The binder covers a surface of an acidic leucine-rich nuclear phosphoprotein 32 family member where short helices and loops form a leucine-rich patch beside a strand. Exposed backbone offers hydrogen-bond partners, and acidic side chains lie around the rim.

Target sequence: MEMKKRISLELRNRNPAEVAELVVDNCRSSDGEVEGLTDDYTGLEILSMVNVGLSSLSKLPSLPKLRKLEVSDNTISGGLDALAEKCPSLTYLNLSGNKIKDLSTIEPLSCPPLCSLIG

The starting design is an 80-residue minibinder whose first helix makes most of the contacts, with a few more from its second.

Starting sequence: GSHLSRRSRRKRAFFIRILRSMIENEKERLRRLARAIRRYEGMDPRSREVRRILRRLRRAYKQSKKDLKLFRAQLRRALQ

The predicted pose of the binder on its target:
């Protein structure tokens, strides 16, 4: 089942803002990006997208209350730098079984504190 | 000395928190893979299906160990 359709089915007749938990594991992203989620999910606290064929988190919408993100068993290799701005409340990330090769491109992880002694 | 902006300090704290979670989840994945590998090693080694599954599990185990090492190195950098 396509990810966009699966999210629509899980929403049912609820307002997106009413949804606190969304589990859409084992569906398929059409292009490897997050699809079918919008900024309207203002109350979402738990999101699970396990084994859905994601390659990137770049198109994740702003989820201000998201605390827990399960994205294991995808092919994610990028889009992690946006999480701090898009999901500021996030405390739990499961990224196991993905294709993360290098985290040095994420600014906070690549700039060692000692480089500041140049002055 | 140099001072990180308030936004930079919050981003660093965010990724430290996230990295700790990623490390714990990778450790749990390694435990699950190790158990699965032991189970299939007890099966018929002449079975083509058993050999195929073991190769996949061992490859996943190697990758998960590399990821754990990467995440630990990044956490160490972020804490310095």
């Amino acid at each position: 089942m396509e990810m966009k359709k699966r999210i629509s089915l899980e929403l049912r007749n609820r307002n997106p803002a009413e949804v606190a938990e969304l589990v859409v594991d084992n569906c398929r992203s059409s292009d490897g990006e997050v699809e079918g989620l919008t900024d309207d999910y203002t109350g979402l606290e738990i999101l699970s997208m396990v084994n859905v064929g994601l390659s990137s988190l770049s198109k994740l919408p702003s989820l201000p209350k998201l605390r827990k993100l399960e994205v294991s068993d995808n092919t994610i290799s990028g889009g992690l730098d946006a999480l701090a701005e898009k999901c500021p409340s996030l405390t739990y990330l499961n990224l196991s079984g993905n294709k993360i090769k290098d985290l040095s491109t994420i600014e906070p992880l690549s700039c060692p504190p000692l480089c500041s002694l140049i002055g | 000395g140099s001072h990180l902006s308030r936004r930079s300090r919050r981003k660093r704290a965010f990724f430290i928190r996230i990295l700790r979670s990623m490390i714990e989840n990778e450790k749990e994945r390694l435990r699950r893979l190790a158990r699965a590998i032991r189970r299939y090693e007890g099966m018929d080694p002449r079975s083509r299906e058993v050999r195929r599954i073991l190769r996949r599990l061992r490859r996943a185990y190697k990758q998960s160990k590399k990821d754990l090492k990467l995440f630990r190195a990044q956490l160490r950098r972020a804490l310095q």

Nothing here is measured in the laboratory: the structures and binding outcomes are all computational predictions.

## Candidate 1: F14→Y

F14, in the binder's first helix, rests against target L83, A84, P88 and L90. If F14→Y is tested, it should come out ahead of the running best, here the starting design. Tyrosine keeps that packing and hydrogen-bonds to the backbone of target L83 and C87. These bonds likely outweigh two losses elsewhere, binder K11's salt bridge to target E85 and binder E26's hydrogen bond to target S96. The edit is carried forward.

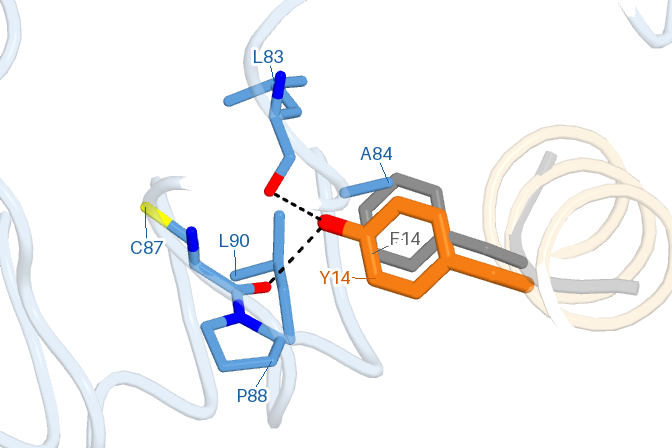
F14→Y, with the old side chain gray, the new one orange, and target L83, A84, C87, P88 and L90 blue. Here and below, any dashes link polar atoms that lie close in one sampled model; the text follows the consensus of the predictions, so the two can differ.

## Candidate 2: R17→M/I18→V/N25→L/R29→H

Along the first helix, R17 bonds to the backbone of target L90, I18 touches target L90, T91 and L93, N25 bonds to target Y92 and L93, and R29 pairs with target D73. Probably, these edits leave the binder holding the target far less tightly. No reliable bound arrangement emerges, and the set is dropped. Removing so much polar bonding may be responsible, but no single edit can be blamed.

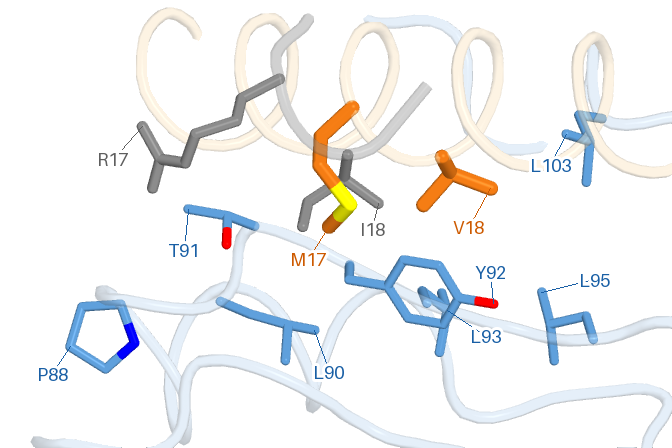
R17→M/I18→V with target L90, T91, Y92 and L93.

## Candidate 3: F15→W

Binder F15 lies against target A84, I106, P108 and L109. If I had to sum up the prediction for F15→W in a word, it'd be better. Tryptophan keeps target I106 and L109 and trades A84 and P108 for L80 and L83. The larger ring seems to fill this hydrophobic patch more fully, and it joins Y14 in the running best.

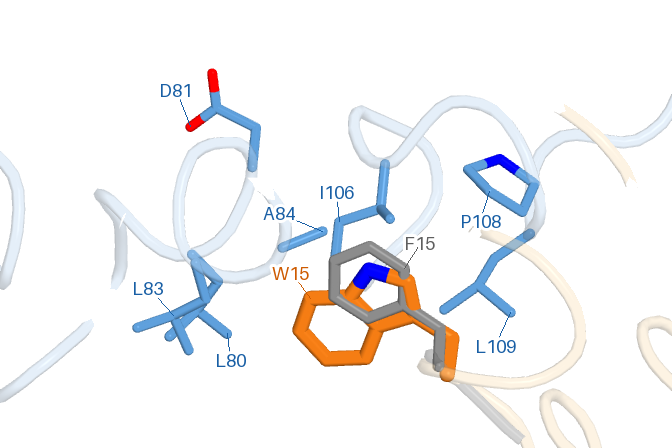
F15→W among target L80, L83, I106 and L109.

## Candidate 4: M22→V

M22, in the first helix, contacts target L93 and L95. Benchmarked against the running best, the M22→V variant ranks about equally for predicted binding. Valine reaches both leucines while the binder shifts, gaining hydrogen bonds and losing packing elsewhere. Those changes may cancel out. M22 stays.

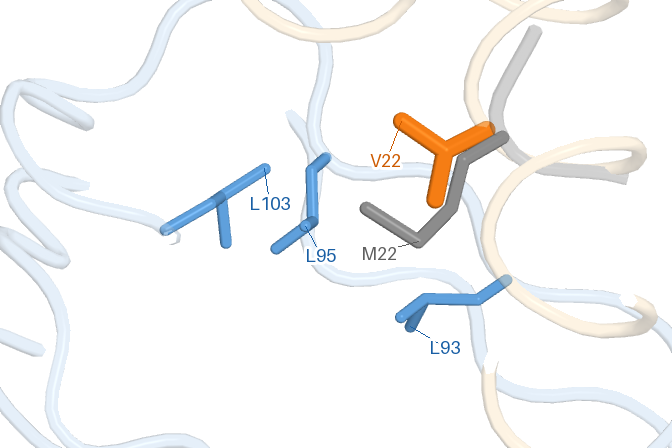
M22→V beside target L93, L95 and L103.

## Candidate 5: Q74→T

Q74, in the second helix, leans on target L103. If Q74→T is tested, it should come out roughly level with the running best. Threonine keeps that contact and adds target L109, apparently too little to matter. The edit is not kept.

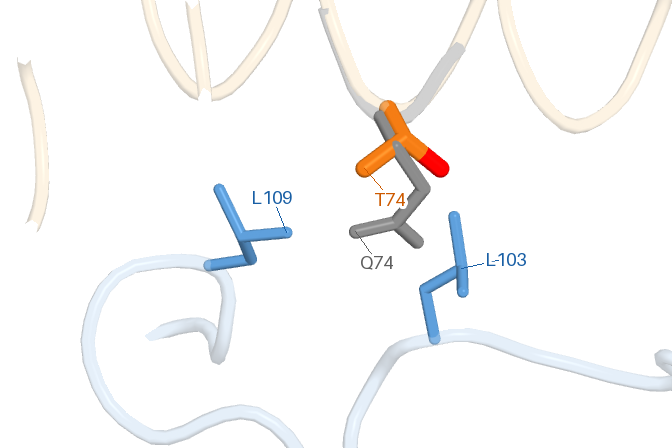
Q74→T with target L103 and L109.

## Candidate 6: R6→P

R6 sits early in the first helix, without a lasting target contact. Probably, R6→P leaves the binder holding on about as tightly. Proline makes no lasting contact either. It usually disrupts helices, but may be tolerated this close to the start of one. R6 remains.

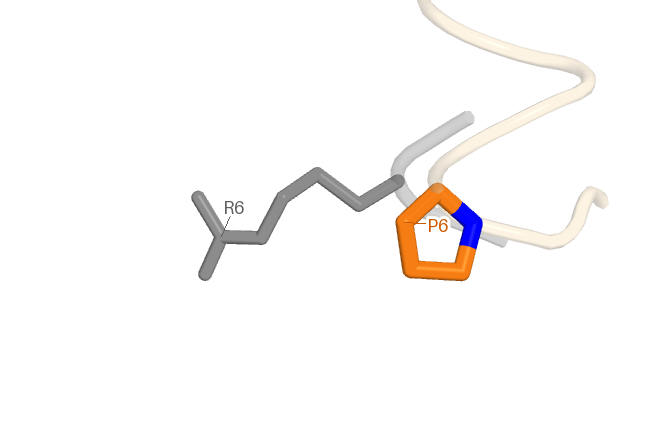
R6→P, with no target residue near enough to draw.

## Candidate 7: F71→N

F71, in the second helix, sits against target L103. In two words, the forecast for F71→N is far worse. Asparagine finds no stable partner, and binder R7 loses a salt bridge to target E85. A small polar side chain is likely a poor replacement for a ring covering a leucine, even though binder M22 now reaches target L103. The edit is rejected.

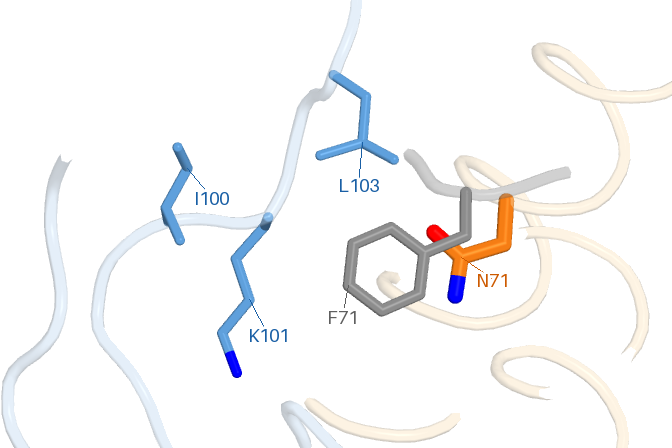
F71→N near target I100, K101 and L103.

## Candidate 8: Y14→R

Binder Y14 bonds to the backbone of target L83 and C87, and nestles among L83, A84, P88 and L90. Against the running best, the Y14→R variant ranks lower for predicted binding. Arginine bonds to the backbone of target C87, P88 and L90 but gives up L83 and A84. The binder shifts, and its W15 loses target L80 and L83. Backbone bonds apparently cannot replace the ring's packing, so Y14 stays.

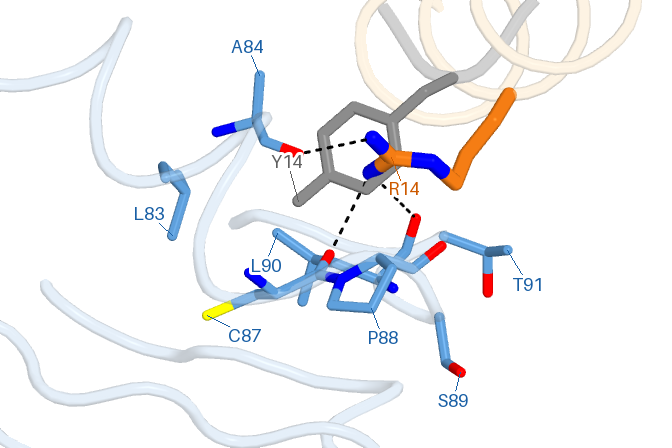
Y14→R with target L83, A84, C87, P88 and L90.

## Candidate 9: K11→R/L19→Y/S21→F/F71→L

Binder K11, L19, S21 and F71 touch target P108, L109, Y92 and L103 respectively, and the serine also bonds to the backbone of target L93. If this combination is tested, it should come out far behind the running best. The binder's placement is too uncertain to assign new contacts. Phenylalanine crowding the strand is one plausible cause, but the edits cannot be separated here. None is carried forward.

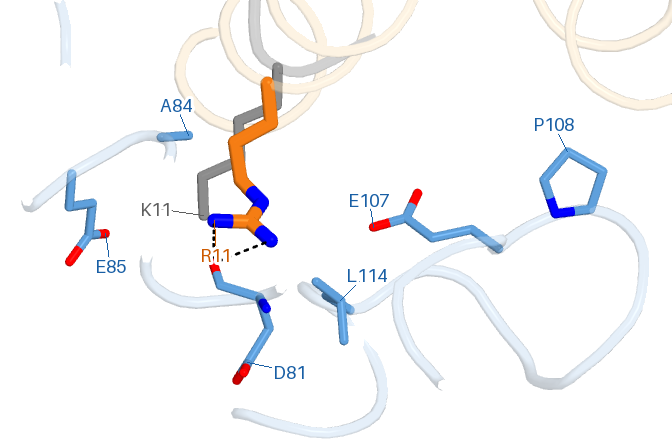
K11→R near target D81, A84, E85 and P108.

## Candidate 10: R7→L

R7, early in the first helix, forms a salt bridge with target E85. Probably, R7→L leaves binding about as tight as before. Leucine has no persistent contact, while binder W15 picks up target P108. The bridge seems to contribute little, as is common for exposed charge pairs. R7 is retained.

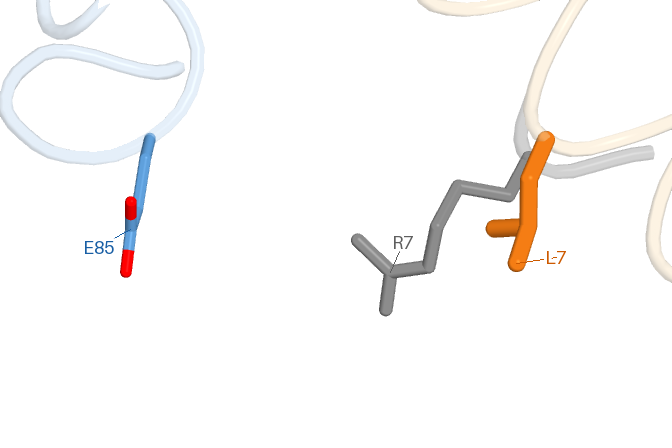
R7→L beside target E85.

## Candidate 11: S21→V

Binder S21 lies against target Y92 and hydrogen-bonds to the strand backbone at L93. If I had to sum up the prediction for S21→V, it'd be much worse. Valine still touches target Y92 but has no hydroxyl to make the bond. Binder R17 and N25 also lose packing with target T91 and Y92 respectively. This spot likely needs a small polar side chain, and serine stays.

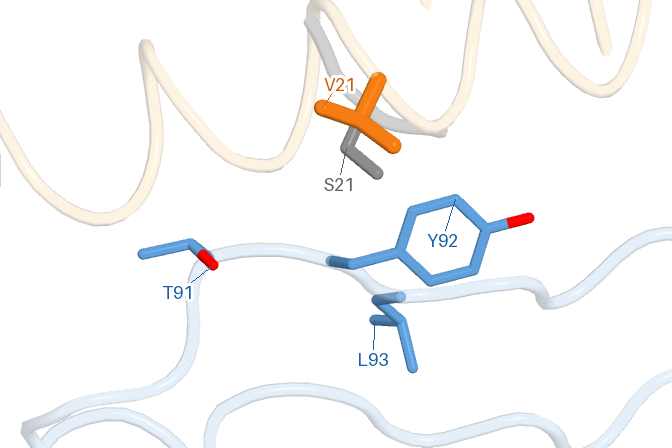
S21→V against target T91, Y92 and L93.

## Candidate 12: E26→F

E26, in the first helix, touches S96 in a target loop. Benchmarked against the running best, the E26→F variant ranks far lower for predicted binding. Phenylalanine touches the same serine, and binder L70 loses target D102. These contacts do not explain so large a drop, though a bulky nonpolar ring may suit this polar edge poorly. The edit is dropped.

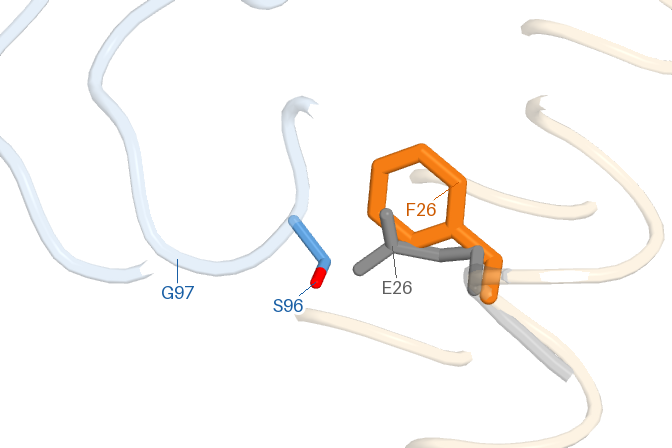
E26→F near target S96 and G97.

## Candidate 13: R7→H

Binder R7 still pairs with target E85. If R7→H is tested, it should finish about even with the running best. Histidine, like leucine, holds no regular contact, again suggesting that the salt bridge is dispensable. The running best is unchanged.

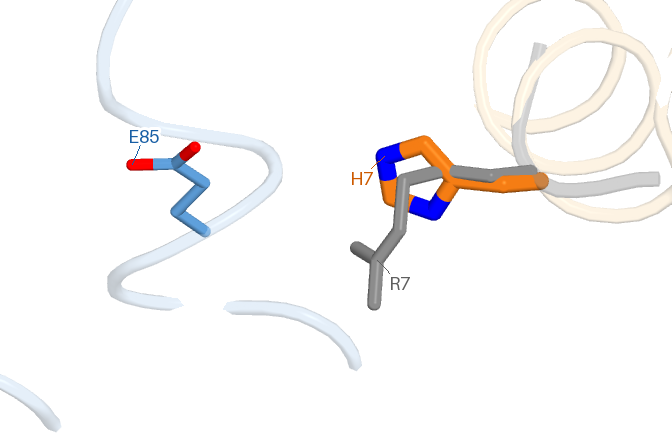
R7→H beside target E85.

## Candidate 14: K11→R/R29→Y/D67→T/F71→Y

In the first helix, K11 touches target P108, while R29 pairs with target D73 and touches S96. In the second, D67 grazes target N98 and I100, and F71 covers target L103. Probably, these edits leave the binder gripping the target more tightly.

Binder R11 now bonds to the backbone of target T105, and binder Y29 lies over target S96 and G97 without the salt bridge. Binder T67 only brushes target I100, while binder Y71 keeps target L103. Elsewhere, binder R17 gains a bond to the backbone of target P88 and binder L70 gains target L103, while packing with target L95, D102 and L109 is lost. The new backbone bonds may help, but the credit belongs to the set, and all four edits are carried forward.

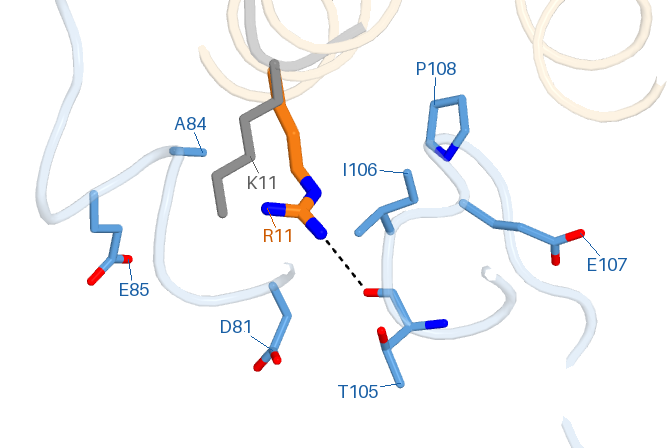
K11→R with target T105, I106, E107 and P108.

## Candidate 15: E26→N

Binder E26 rests on target S96. In a word, the expected effect of E26→N is neutral. Binder N25 and N26 gain backbone hydrogen bonds with target S96, and binder Y29 bonds to target D73, but binder R11 loses its bond to target T105. Set beside the phenylalanine result, this suggests that polarity or modest size matters more here than charge. E26 stays.

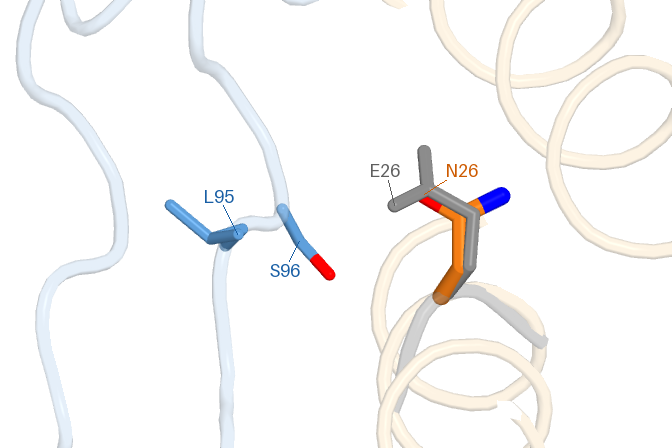
E26→N beside target L95 and S96.

## Candidate 16: N25→Q

Binder N25 contacts target Y92 and N94, with hydrogen bonds to Y92 and the L93 backbone. Compared with the running best, the N25→Q variant ranks about equally for predicted binding. Glutamine keeps all of these except the backbone bond. Binder M22 regains target L95, possibly offsetting both that loss and the loss of binder R11's bond to target T105. N25 is retained.

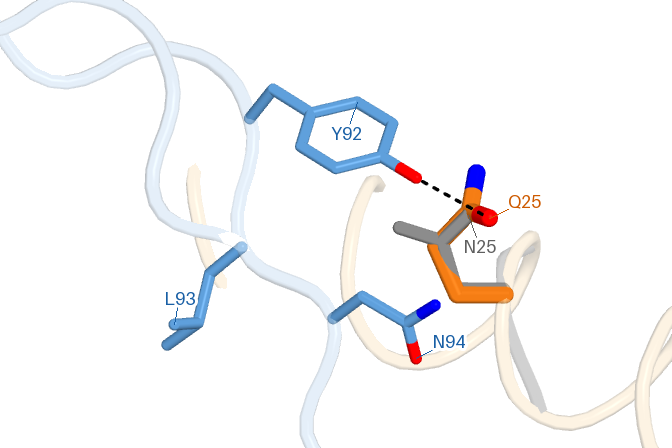
N25→Q with target Y92, L93 and N94.

## The final design

The overall best is candidate 14, which carries K11→R/F14→Y/F15→W/R29→Y/D67→T/F71→Y. It is predicted to bind far better than the starting design, and its interface is modelled with confidence.

Final sequence: GSHLSRRSRRRRAYWIRILRSMIENEKEYLRRLARAIRRYEGMDPRSREVRRILRRLRRAYKQSKKTLKLYRAQLRRALQ

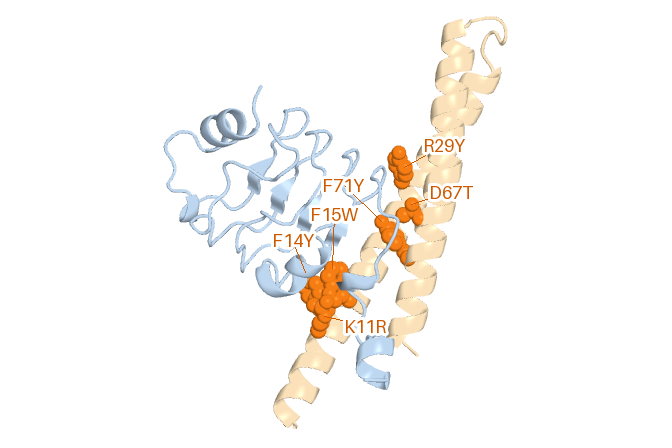
The final complex, with the target pale blue, the binder pale orange, and side chains that differ from the start as orange spheres.

## What this target wants

The predictions favor aromatic side chains over the target's leucines, combined with hydrogen bonds to its exposed backbone. Binder Y14 does both, and binder W15 packs among target L80, L83 and I106. These are the only gains traced to single edits, since binder R11, Y29, T67 and Y71 are supported only as a group.

Along the target's L90 to N94 stretch, the favored binder has R17 bonding to backbone, hydrophobic residues at 18 and 22, a small hydroxyl-bearing serine at 21, and an amide at 25. Binder position 26 appears to prefer a polar side chain. In the second helix, a ring at 71 covers target L103, flanked by binder L70 and Q74, while binder R77 pairs with target E107, a contact no edit probes.

Binder positions 6 and 7 tolerate the changes tried, as do 22 and 74. The predictions argue against arginine at 14, valine at 21, phenylalanine at 26 and asparagine at 71, and against stripping several polar contacts from the first helix at once.